The surface covered by the binder is a patch of helices, short strands and loops on a rhodanese domain-containing protein from flowering plants (Mesangiospermae). The binder is a helical miniprotein of 91 residues. All structures and binding effects here come from calculation, with none from experiment.

Target: MAEASADAVVTIDVYKAKDLIHSGHRYIDVRTTEEFKKGHLDVENIVNIPYMFITPEGRSKNPQFLEQVSSAFSKDDSLVVGCQSGVRSTYATTDLQSAGFIHVSNMGGGYAAWIENGFGVKKPQEEMEQDEL

Starting binder: DESAYEEVLRKFLEFIREVFEKFKGQPLSEEEQPYAFERFFDRLMEMLEQAAEELGLPREEFRRLRREFRKAFDKLVREYIRFLKEREEQQ

In silico complex, binder last:
């Protein structure tokens, strides 16, 4: 019952994720802040809580990830978690489930798959690239 | 061509499975896992793109393969996490 199985992490595709978010699920983007600023899902009440810090010097887990999610959401909230490719969010979803979040789904394929399917995104203007001429 | 599609699908799925079996034999640290798997996924997509180009696969079939590989990869990552948890519980 509480035993972890291969299916303990519920991974859904971007089509299902889109449907769930439209029906009221909240979306957590667990990419870095830098990745989030370059573009993210165009969905209501999106929250960015990095699962990992990625710098030129290395990579480390965000030691406050669970605390930050718990500060923003209750364990009963219906959540969809995504990252760039689906890998970080698989780990993030696993951690959340172990901490008692019972309605969490992982968006497989991540932001990359969302874009590939032509779903809505928000991006800042990239002034420097427009300057190439 | 459906036979080229099926051959790419079979060979790549077998390759992905073999790599994850190697990870089970030489477990990565918890800190390294997400990064190593993201790098592996990027390389896998690079290989798929090259194979699709060499075989002249239609763009629709290439996108189908990419979706199938993402699903398989996600499943294997979840199974790997479970494998490590079960291994820790047995100590």
């Amino acid at each position: 019952m509480a035993e972890a199985s291969a299916d303990a992490v519920v991974t859904i595709d971007v089509y299902k994720a889109k449907d769930l978010i439209h029906s009221g699920h909240r979306y957590i983007d667990v990419r870095t802040t830098e990745e989030f600023k370059k573009g993210h899902l165009d969905v209501e009440n999106i929250v960015n809580i990095p699962y990992m810090f990625i710098t030129p010097e290395g990579r480390s887990k965000n030691p406050q990830f669970l605390e930050q999610v718990s500060s923003a959401f209750s364990k009963d909230d219906s959540l969809v978690v995504g990252c760039q490719s689906g890998v970080r969010s698989t780990y993030a979803t696993t951690d959340l489930q172990s901490a008692g979040f019972i309605h969490v789904s992982n968006m497989g394929g991540g932001y990359a798959a969302w874009i590939e399917n032509g779903f809505g995104v928000k991006k800042p203007q990239e002034e420097m690239e427009q300057d190439e001429l | 061509d459906e036979s080229a599609y099926e051959e790419v699908l079979r060979k790549f799925l077998e390759f992905i499975r073999e790599v994850f079996e190697k990870f089970k034999g030489q477990p990565l640290s918890e800190e390294e896992q997400p990064y190593a798997f993201e790098r592996f996924f990027d390389r896998l997509m690079e290989m798929l793109e090259q194979a699709a180009e060499e075989l002249g696969l239609p763009r629709e079939e290439f996108r189908r393969l990419r979706r199938e590989f993402r699903k398989a990869f996600d499943k294997l990552v979840r199974e790997y996490i479970r494998f490590l948890k079960e291994r820790e519980e047995q100590q």

The starting binder, which the model cannot place reliably on the target, is the first incumbent: the best design so far, on which each variant is built and against which it is judged. Replaced residues always belong to the binder.

## Variant 1

Helix 2 takes lysine in place of Glu38, and helix 3 takes tryptophan in place of Arg70, valine in place of Ile81 and aspartate in place of Glu86. The predicted effect is negative. With neither design reliably docked, no contact explains it.

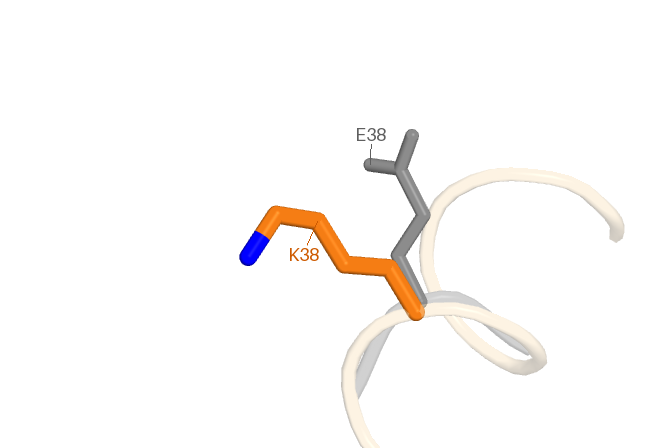
Lysine in place of Glu38, old binder superposed on the new pose, with no target residue near enough to draw; close-ups show old side chains gray, new ones orange and target residues blue. The close-ups each come from a single predicted structure, whose polar contacts are dashed; the description keeps to bonds found in a majority of the models.

## Variant 2

This variant has glycine in place of Glu30 and tryptophan in place of Phe41 on helix 2, with arginine in place of Asp74 and tyrosine in place of Arg82 on helix 3. It is predicted to bind more weakly, and its position remains uncertain.

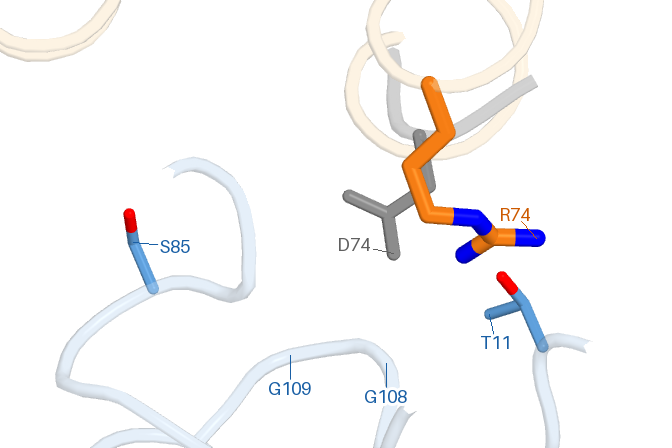
Arginine in place of Asp74, with target Thr11, Ser85, Gly108 and Gly109.

## Variant 3

Arginine in place of Tyr35 on helix 2 accompanies lysine in place of Arg66, tyrosine in place of Phe73 and arginine in place of Lys85 on helix 3. The set is predicted to be deleterious, again without a dependable pose.

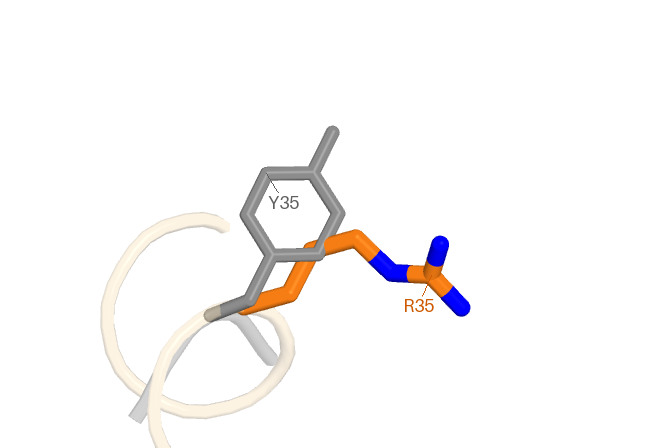
Arginine in place of Tyr35, old binder superposed on the new pose, with no target residue in range.

## Variant 4

The replacements are histidine in place of Tyr35, arginine in place of Phe41, lysine in place of Arg70 and tyrosine in place of Arg78. They are predicted to destabilize the complex, whose geometry stays unresolved.

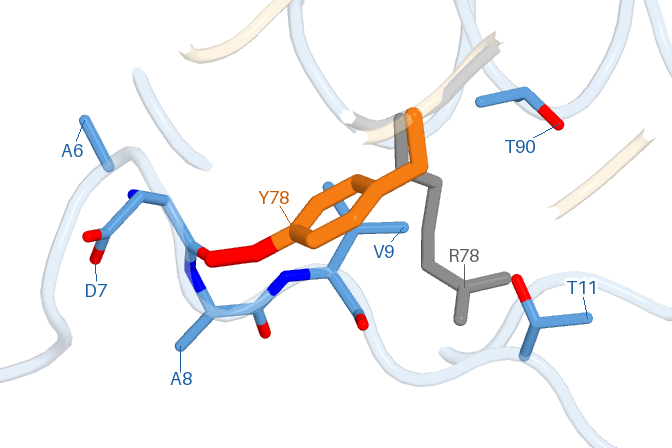
Tyrosine in place of Arg78, with target Asp7, Val9, Thr11 and Thr90.

## Variant 5

Leucine in place of Glu38 and histidine in place of Arg66 remove one charge from each helix. The predicted effect is negative, and there are no trustworthy contacts to interpret.

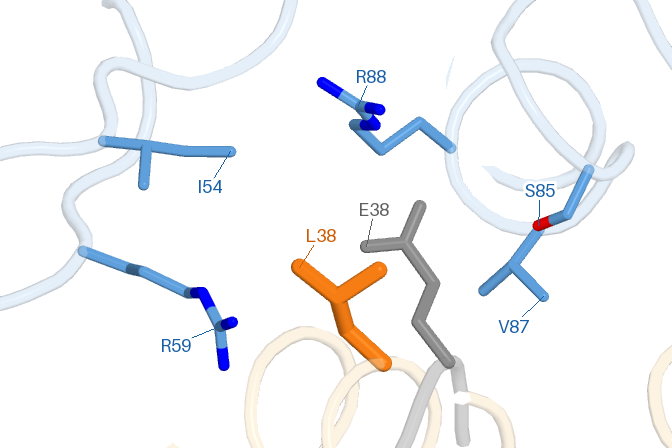
Leucine in place of Glu38, with target Arg59, Val87 and Arg88.

## Variant 6

Helix 2 gets histidine in place of Phe37 and phenylalanine in place of Glu38; helix 3 gets isoleucine in place of Asp74 and phenylalanine in place of Arg82. The combination is predicted to be neutral. The extra hydrophobic surface does not settle the binder, and the incumbent stays.

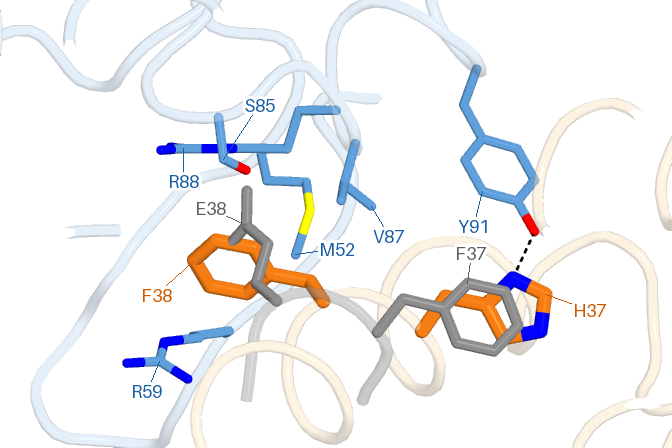
Phenylalanine in place of Glu38 and histidine in place of Phe37, with target Arg59, Val87, Arg88 and Tyr91.

## Variant 7

Leucine in place of Pro34 on helix 2 comes with asparagine in place of Asp74, phenylalanine in place of Val77 and phenylalanine in place of Arg82. Binding is predicted to be weaker, and the placement is still unreliable.

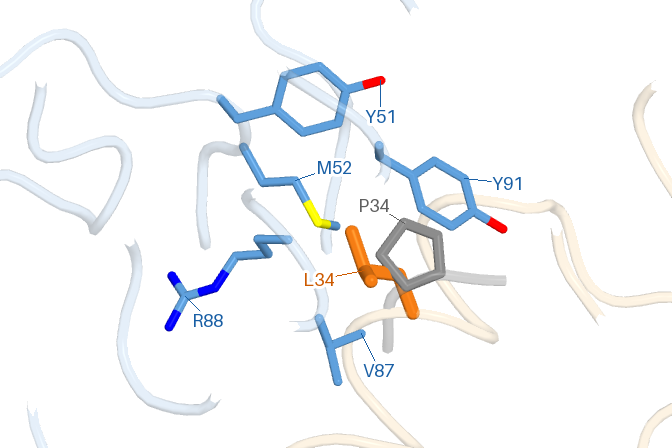
Leucine in place of Pro34, with target Met52, Val87, Arg88 and Tyr91.

## Variant 8

This variant pairs valine in place of Pro34 with phenylalanine in place of Arg66. It is predicted to bind far more tightly and becomes the incumbent, now with a well-defined pose.

Val34 nestles among target Met52, Val87, Arg88 and Tyr91, while Phe66 lies against target Glu116. Valine plausibly fills a small hydrophobic hollow and restores the backbone NH that proline lacks. Leucine brought no gain in variant 7, so shape may matter, but neither replacement is tested alone.

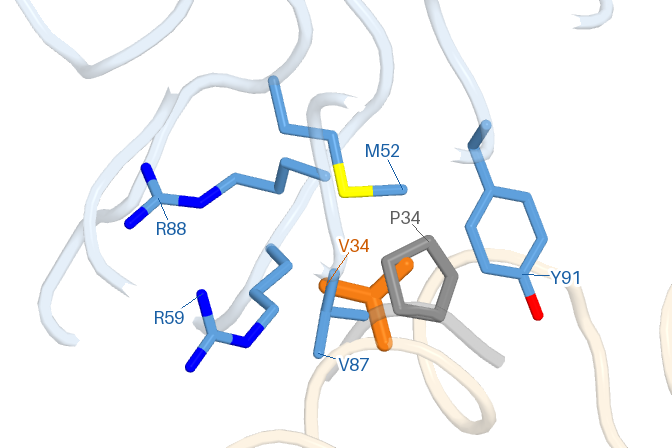
Valine in place of Pro34, with target Met52, Val87, Arg88 and Tyr91.

## Variant 9

Methionine in place of Glu30 removes a hydrogen bond to target Tyr51 and a salt bridge to target Lys61. With it come lysine in place of Tyr35, tyrosine in place of Phe66 and leucine in place of Val77, which respectively touch target Arg59, Glu116 and Thr90.

The predicted effect is strongly negative, and the defined pose is lost. Repulsion between Lys35 and target Arg59 is one possible cause.

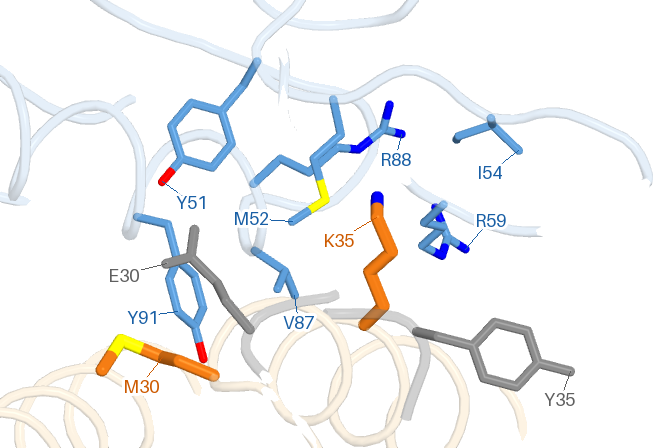
Methionine in place of Glu30 and lysine in place of Tyr35, superposed on the incumbent's pose, with target Tyr51, Met52, Arg59 and Tyr91.

## Variant 10

Tryptophan in place of Tyr35 enlarges the ring against target Arg59, and methionine in place of Ile81 alters the residue resting on target Thr90 and Tyr91.

The modelled interface deteriorates sharply. Both positions keep their partners, and Met81 also reaches target Thr94, so the contacts do not explain the loss.

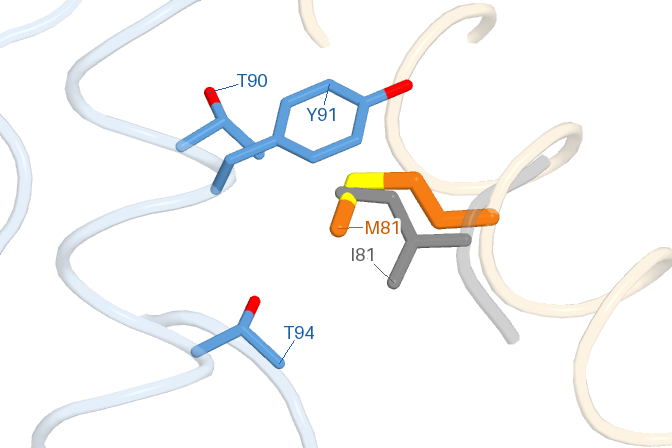
Methionine in place of Ile81, with target Thr90, Tyr91 and Thr94.

## Variant 11

Aspartate in place of Glu38 shortens an acid that forms salt bridges with target Arg59 and Arg88. Helix 3 takes tryptophan in place of Arg70, methionine in place of Phe73 and asparagine in place of Asp74. Arg70 pairs with target Glu116, Phe73 covers target Val87, and Asp74 grazes the region around target Gly108.

The set is predicted to be highly deleterious, leaving no reliable pose. Aspartate may be too short to span both arginines, though the other replacements could contribute.

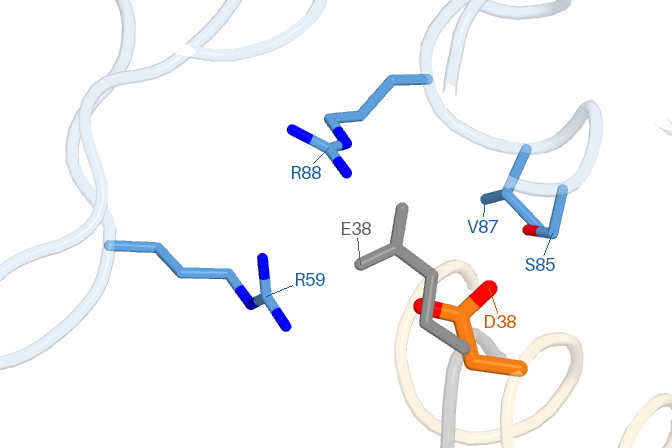
Aspartate in place of Glu38, superposed on the incumbent's pose, with target Arg59, Val87 and Arg88.

## Variant 12

Leucine in place of Glu30 and serine in place of Arg70 give up the salt bridges to target Lys61 and Glu116. Glu30 also sits near a like charge, target Asp95.

The pair is predicted to be neutral and is not carried forward. Leu30 lies against target Met52, Lys61 and Tyr91, while Ser70 only brushes target Gly109. Binder Phe62 and Arg63 pick up target Glu116, although binder Phe37 loses target Tyr91. Gains may offset losses, and neither salt bridge appears indispensable.

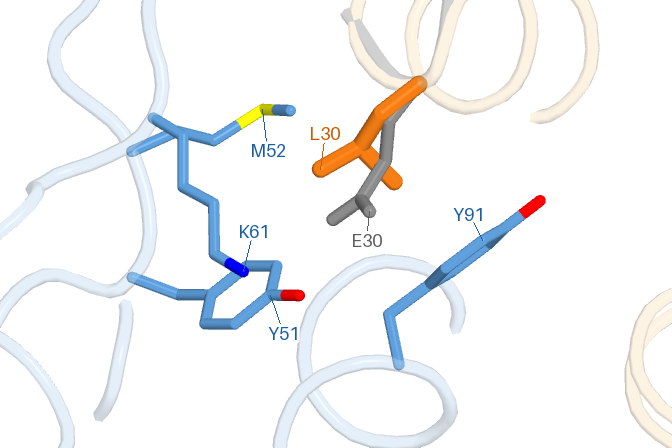
Leucine in place of Glu30, with target Tyr51, Met52, Lys61 and Tyr91.

## Variant 13

Isoleucine in place of Glu30 and glutamine in place of Glu38 remove the acids facing target Lys61, Arg59 and Arg88. Tryptophan in place of Tyr80 and arginine in place of Lys85 alter residues that only skim target Tyr91 and Thr94, respectively.

The variant is predicted to bind much more weakly and no longer docks convincingly. Glutamine has glutamate's length without its charge, which may matter between two arginines.

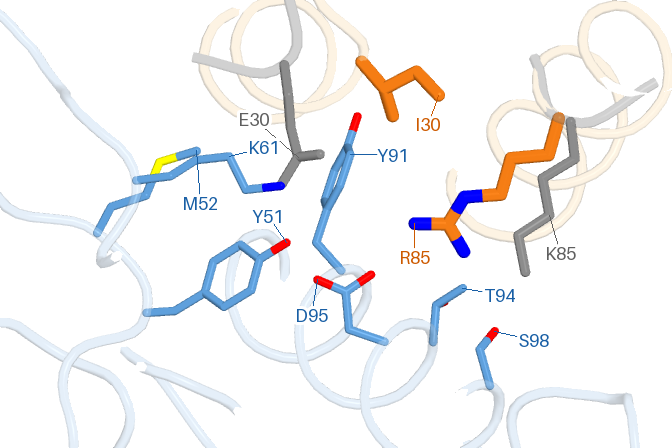
Isoleucine in place of Glu30 and arginine in place of Lys85, superposed on the incumbent's pose, with target Lys61, Tyr91, Thr94 and Asp95.

## Variant 14

Methionine in place of Glu30, glutamine in place of Glu38 and threonine in place of Arg70 remove the salt bridges at all three positions. Isoleucine in place of Tyr80 changes a marginal contact with target Tyr91.

These replacements are predicted to destabilize the complex severely, and the pose becomes uncertain. Since variant 12 tolerates losing the charges at 30 and 70, suspicion falls on position 38.

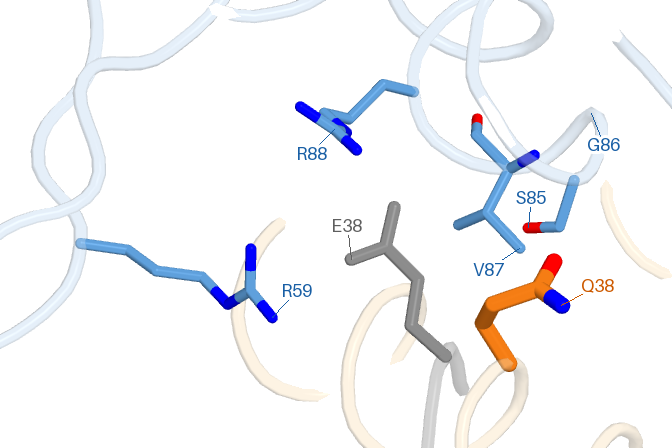
Glutamine in place of Glu38, superposed on the incumbent's pose, with target Arg59, Val87 and Arg88.

## Variant 15

Glutamine in place of Phe37 changes a ring touching target Val87 and Tyr91. Tyrosine in place of Phe66 and glutamine in place of Arg70 alter two partners of target Glu116, and arginine in place of Lys85 lies at the rim.

The predicted effect is strongly negative, with no dependable placement. A polar amide may suit the hydrophobic patch poorly, although Tyr66, shared with variant 9, is also suspect.

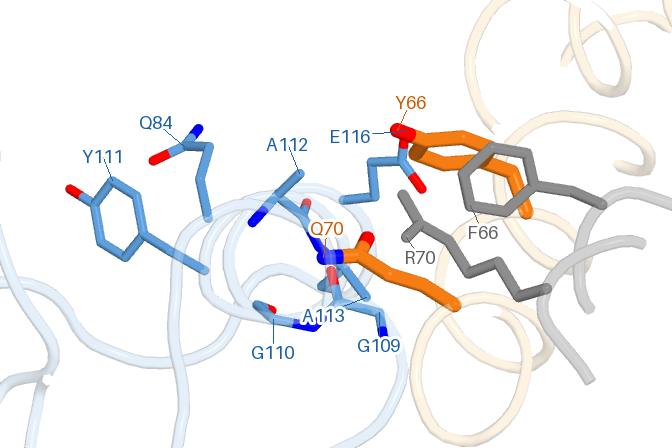
Glutamine in place of Arg70 and tyrosine in place of Phe66, superposed on the incumbent's pose, with target Gly109, Ala113 and Glu116.

## Variant 16

Arginine in place of Glu30 reverses the charge beside target Lys61, and valine in place of Glu38 removes the partner of the two target arginines. Glutamate in place of Gln33 and methionine in place of Arg78 change residues hydrogen-bonded to target Tyr91 and Thr11, respectively.

Predicted binding is far weaker, and the model cannot settle on a pose. A likely reason is that helix 2 no longer complements the basic residues opposite it.

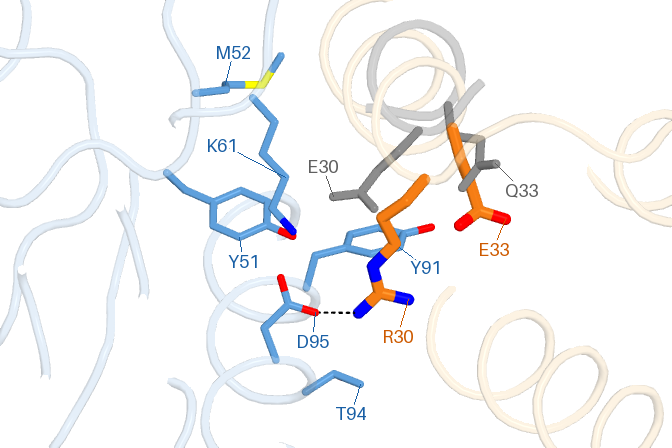
Arginine in place of Glu30 and glutamate in place of Gln33, with target Tyr51, Lys61, Tyr91 and Asp95.

## Variant 17

Alanine in place of Val34 shrinks the side chain amid target Met52, Val87, Arg88 and Tyr91, while valine in place of Phe73 shrinks another on target Val87.

The pair is predicted to be highly deleterious, and reliable docking disappears. Together they probably leave too little hydrophobic bulk around target Val87.

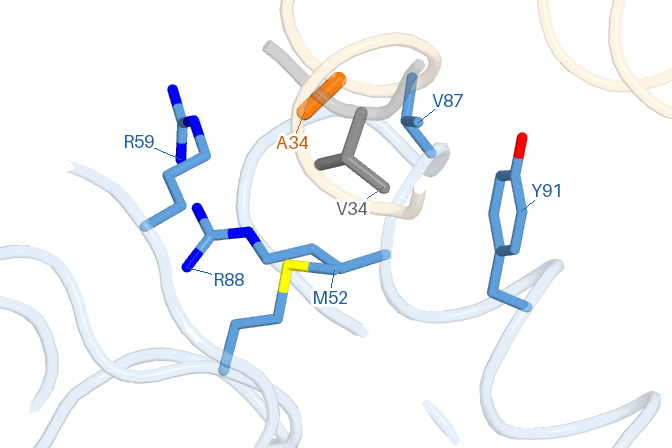
Alanine in place of Val34, superposed on the incumbent's pose, with target Met52, Val87, Arg88 and Tyr91.

## Variant 18

Leucine in place of Glu30 again removes the bonds to target Tyr51 and Lys61. Leucine in place of Phe37 and valine in place of Phe41 trim rings that touch target Val87 and Tyr91, and Ser85, respectively. Methionine in place of Leu76 alters a residue with no lasting target contact.

The modelled interface improves, and this variant becomes the incumbent. Leu30 meets target Met52, Lys61 and Tyr91, Leu37 keeps both partners, Val41 only grazes target Ser85, and Met76 makes no steady contact. Aliphatic packing around target Tyr91 and the removal of an acid near target Asp95 may help, but the credit belongs to the set.

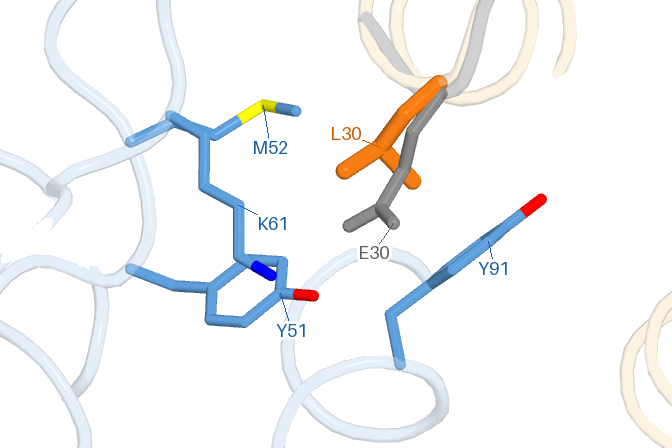
Leucine in place of Glu30, with target Tyr51, Met52, Lys61 and Tyr91.

## Variant 19

Leucine in place of Gln33 removes the hydrogen bond to target Tyr91, and glutamine in place of Arg70 removes the salt bridge to target Glu116. Glutamate in place of Lys85 changes a faint contact with target Thr94, and aspartate in place of Glu86 lies off the interface.

The modelled interface deteriorates greatly. Leu33 scarcely reaches target Tyr91, Gln70 rests on target Gly109, and neither Glu85 nor Asp86 holds a contact. Binder Arg59, Phe62 and Arg63 engage target Glu116, while binder Asp74 and Arg78 lose their packing on target Gly108 and Thr11. Helix 3 seems to shift, and the missing Gln33 hydrogen bond may add to the cost.

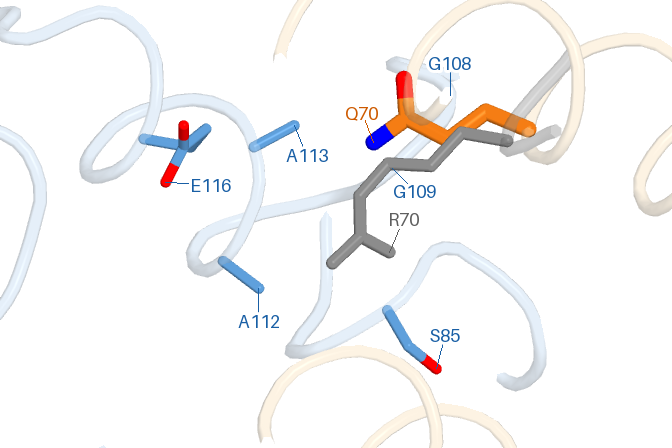
Glutamine in place of Arg70, with target Gly109, Ala113 and Glu116.

## What the target wants

The best design is variant 18, which retains Val34 and Phe66 from variant 8 and adds Leu30, Leu37, Val41 and Met76. It has a well-defined modelled interface and is predicted to bind far more tightly than the start.

Final binder: DESAYEEVLRKFLEFIREVFEKFKGQPLSLEEQVYALERFVDRLMEMLEQAAEELGLPREEFRRLFREFRKAFDKMVREYIRFLKEREEQQ

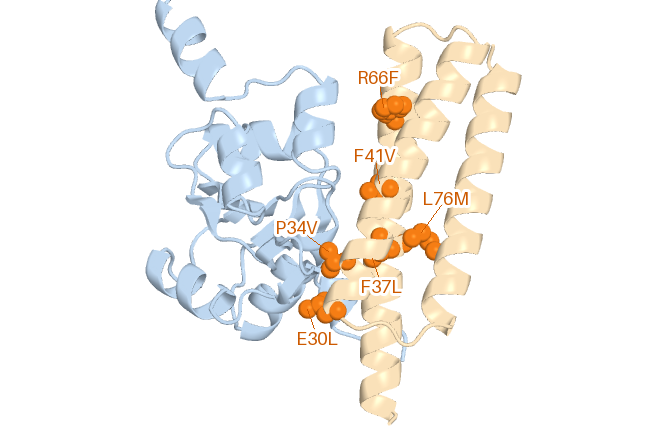
The final complex, with the target pale blue, the binder pale orange and side chains that differ from the start as orange spheres.

The predictions favor a hydrophobic center over target Met52, Val87, Thr90 and Tyr91. On binder helix 2, that means compact valine at 34, flanked by leucines at 30 and 37. On helix 3, Phe73, Val77 and Ile81 complete the cover. Phe66 arrives with the largest predicted gain but is not among the final contacts, so its role is unclear.

Around that center, the predictions favor matched polar partners on the binder: Glu38 between target Arg59 and Arg88, Tyr35 against target Arg59, and hydrogen bonds from Gln33 to target Tyr91, Glu31 to the backbone of target Lys61, and Arg78 to target Thr11. Binder Arg70 pairs with target Glu116, though serine is tolerated there alongside Leu30.

They disfavor shortening or neutralizing Glu38, putting positive charge at 30 or 35, making 37 polar, shrinking 34 and 73 together, and combining Trp35 with Met81. Every variant carries several replacements, so each single-position preference remains an inference.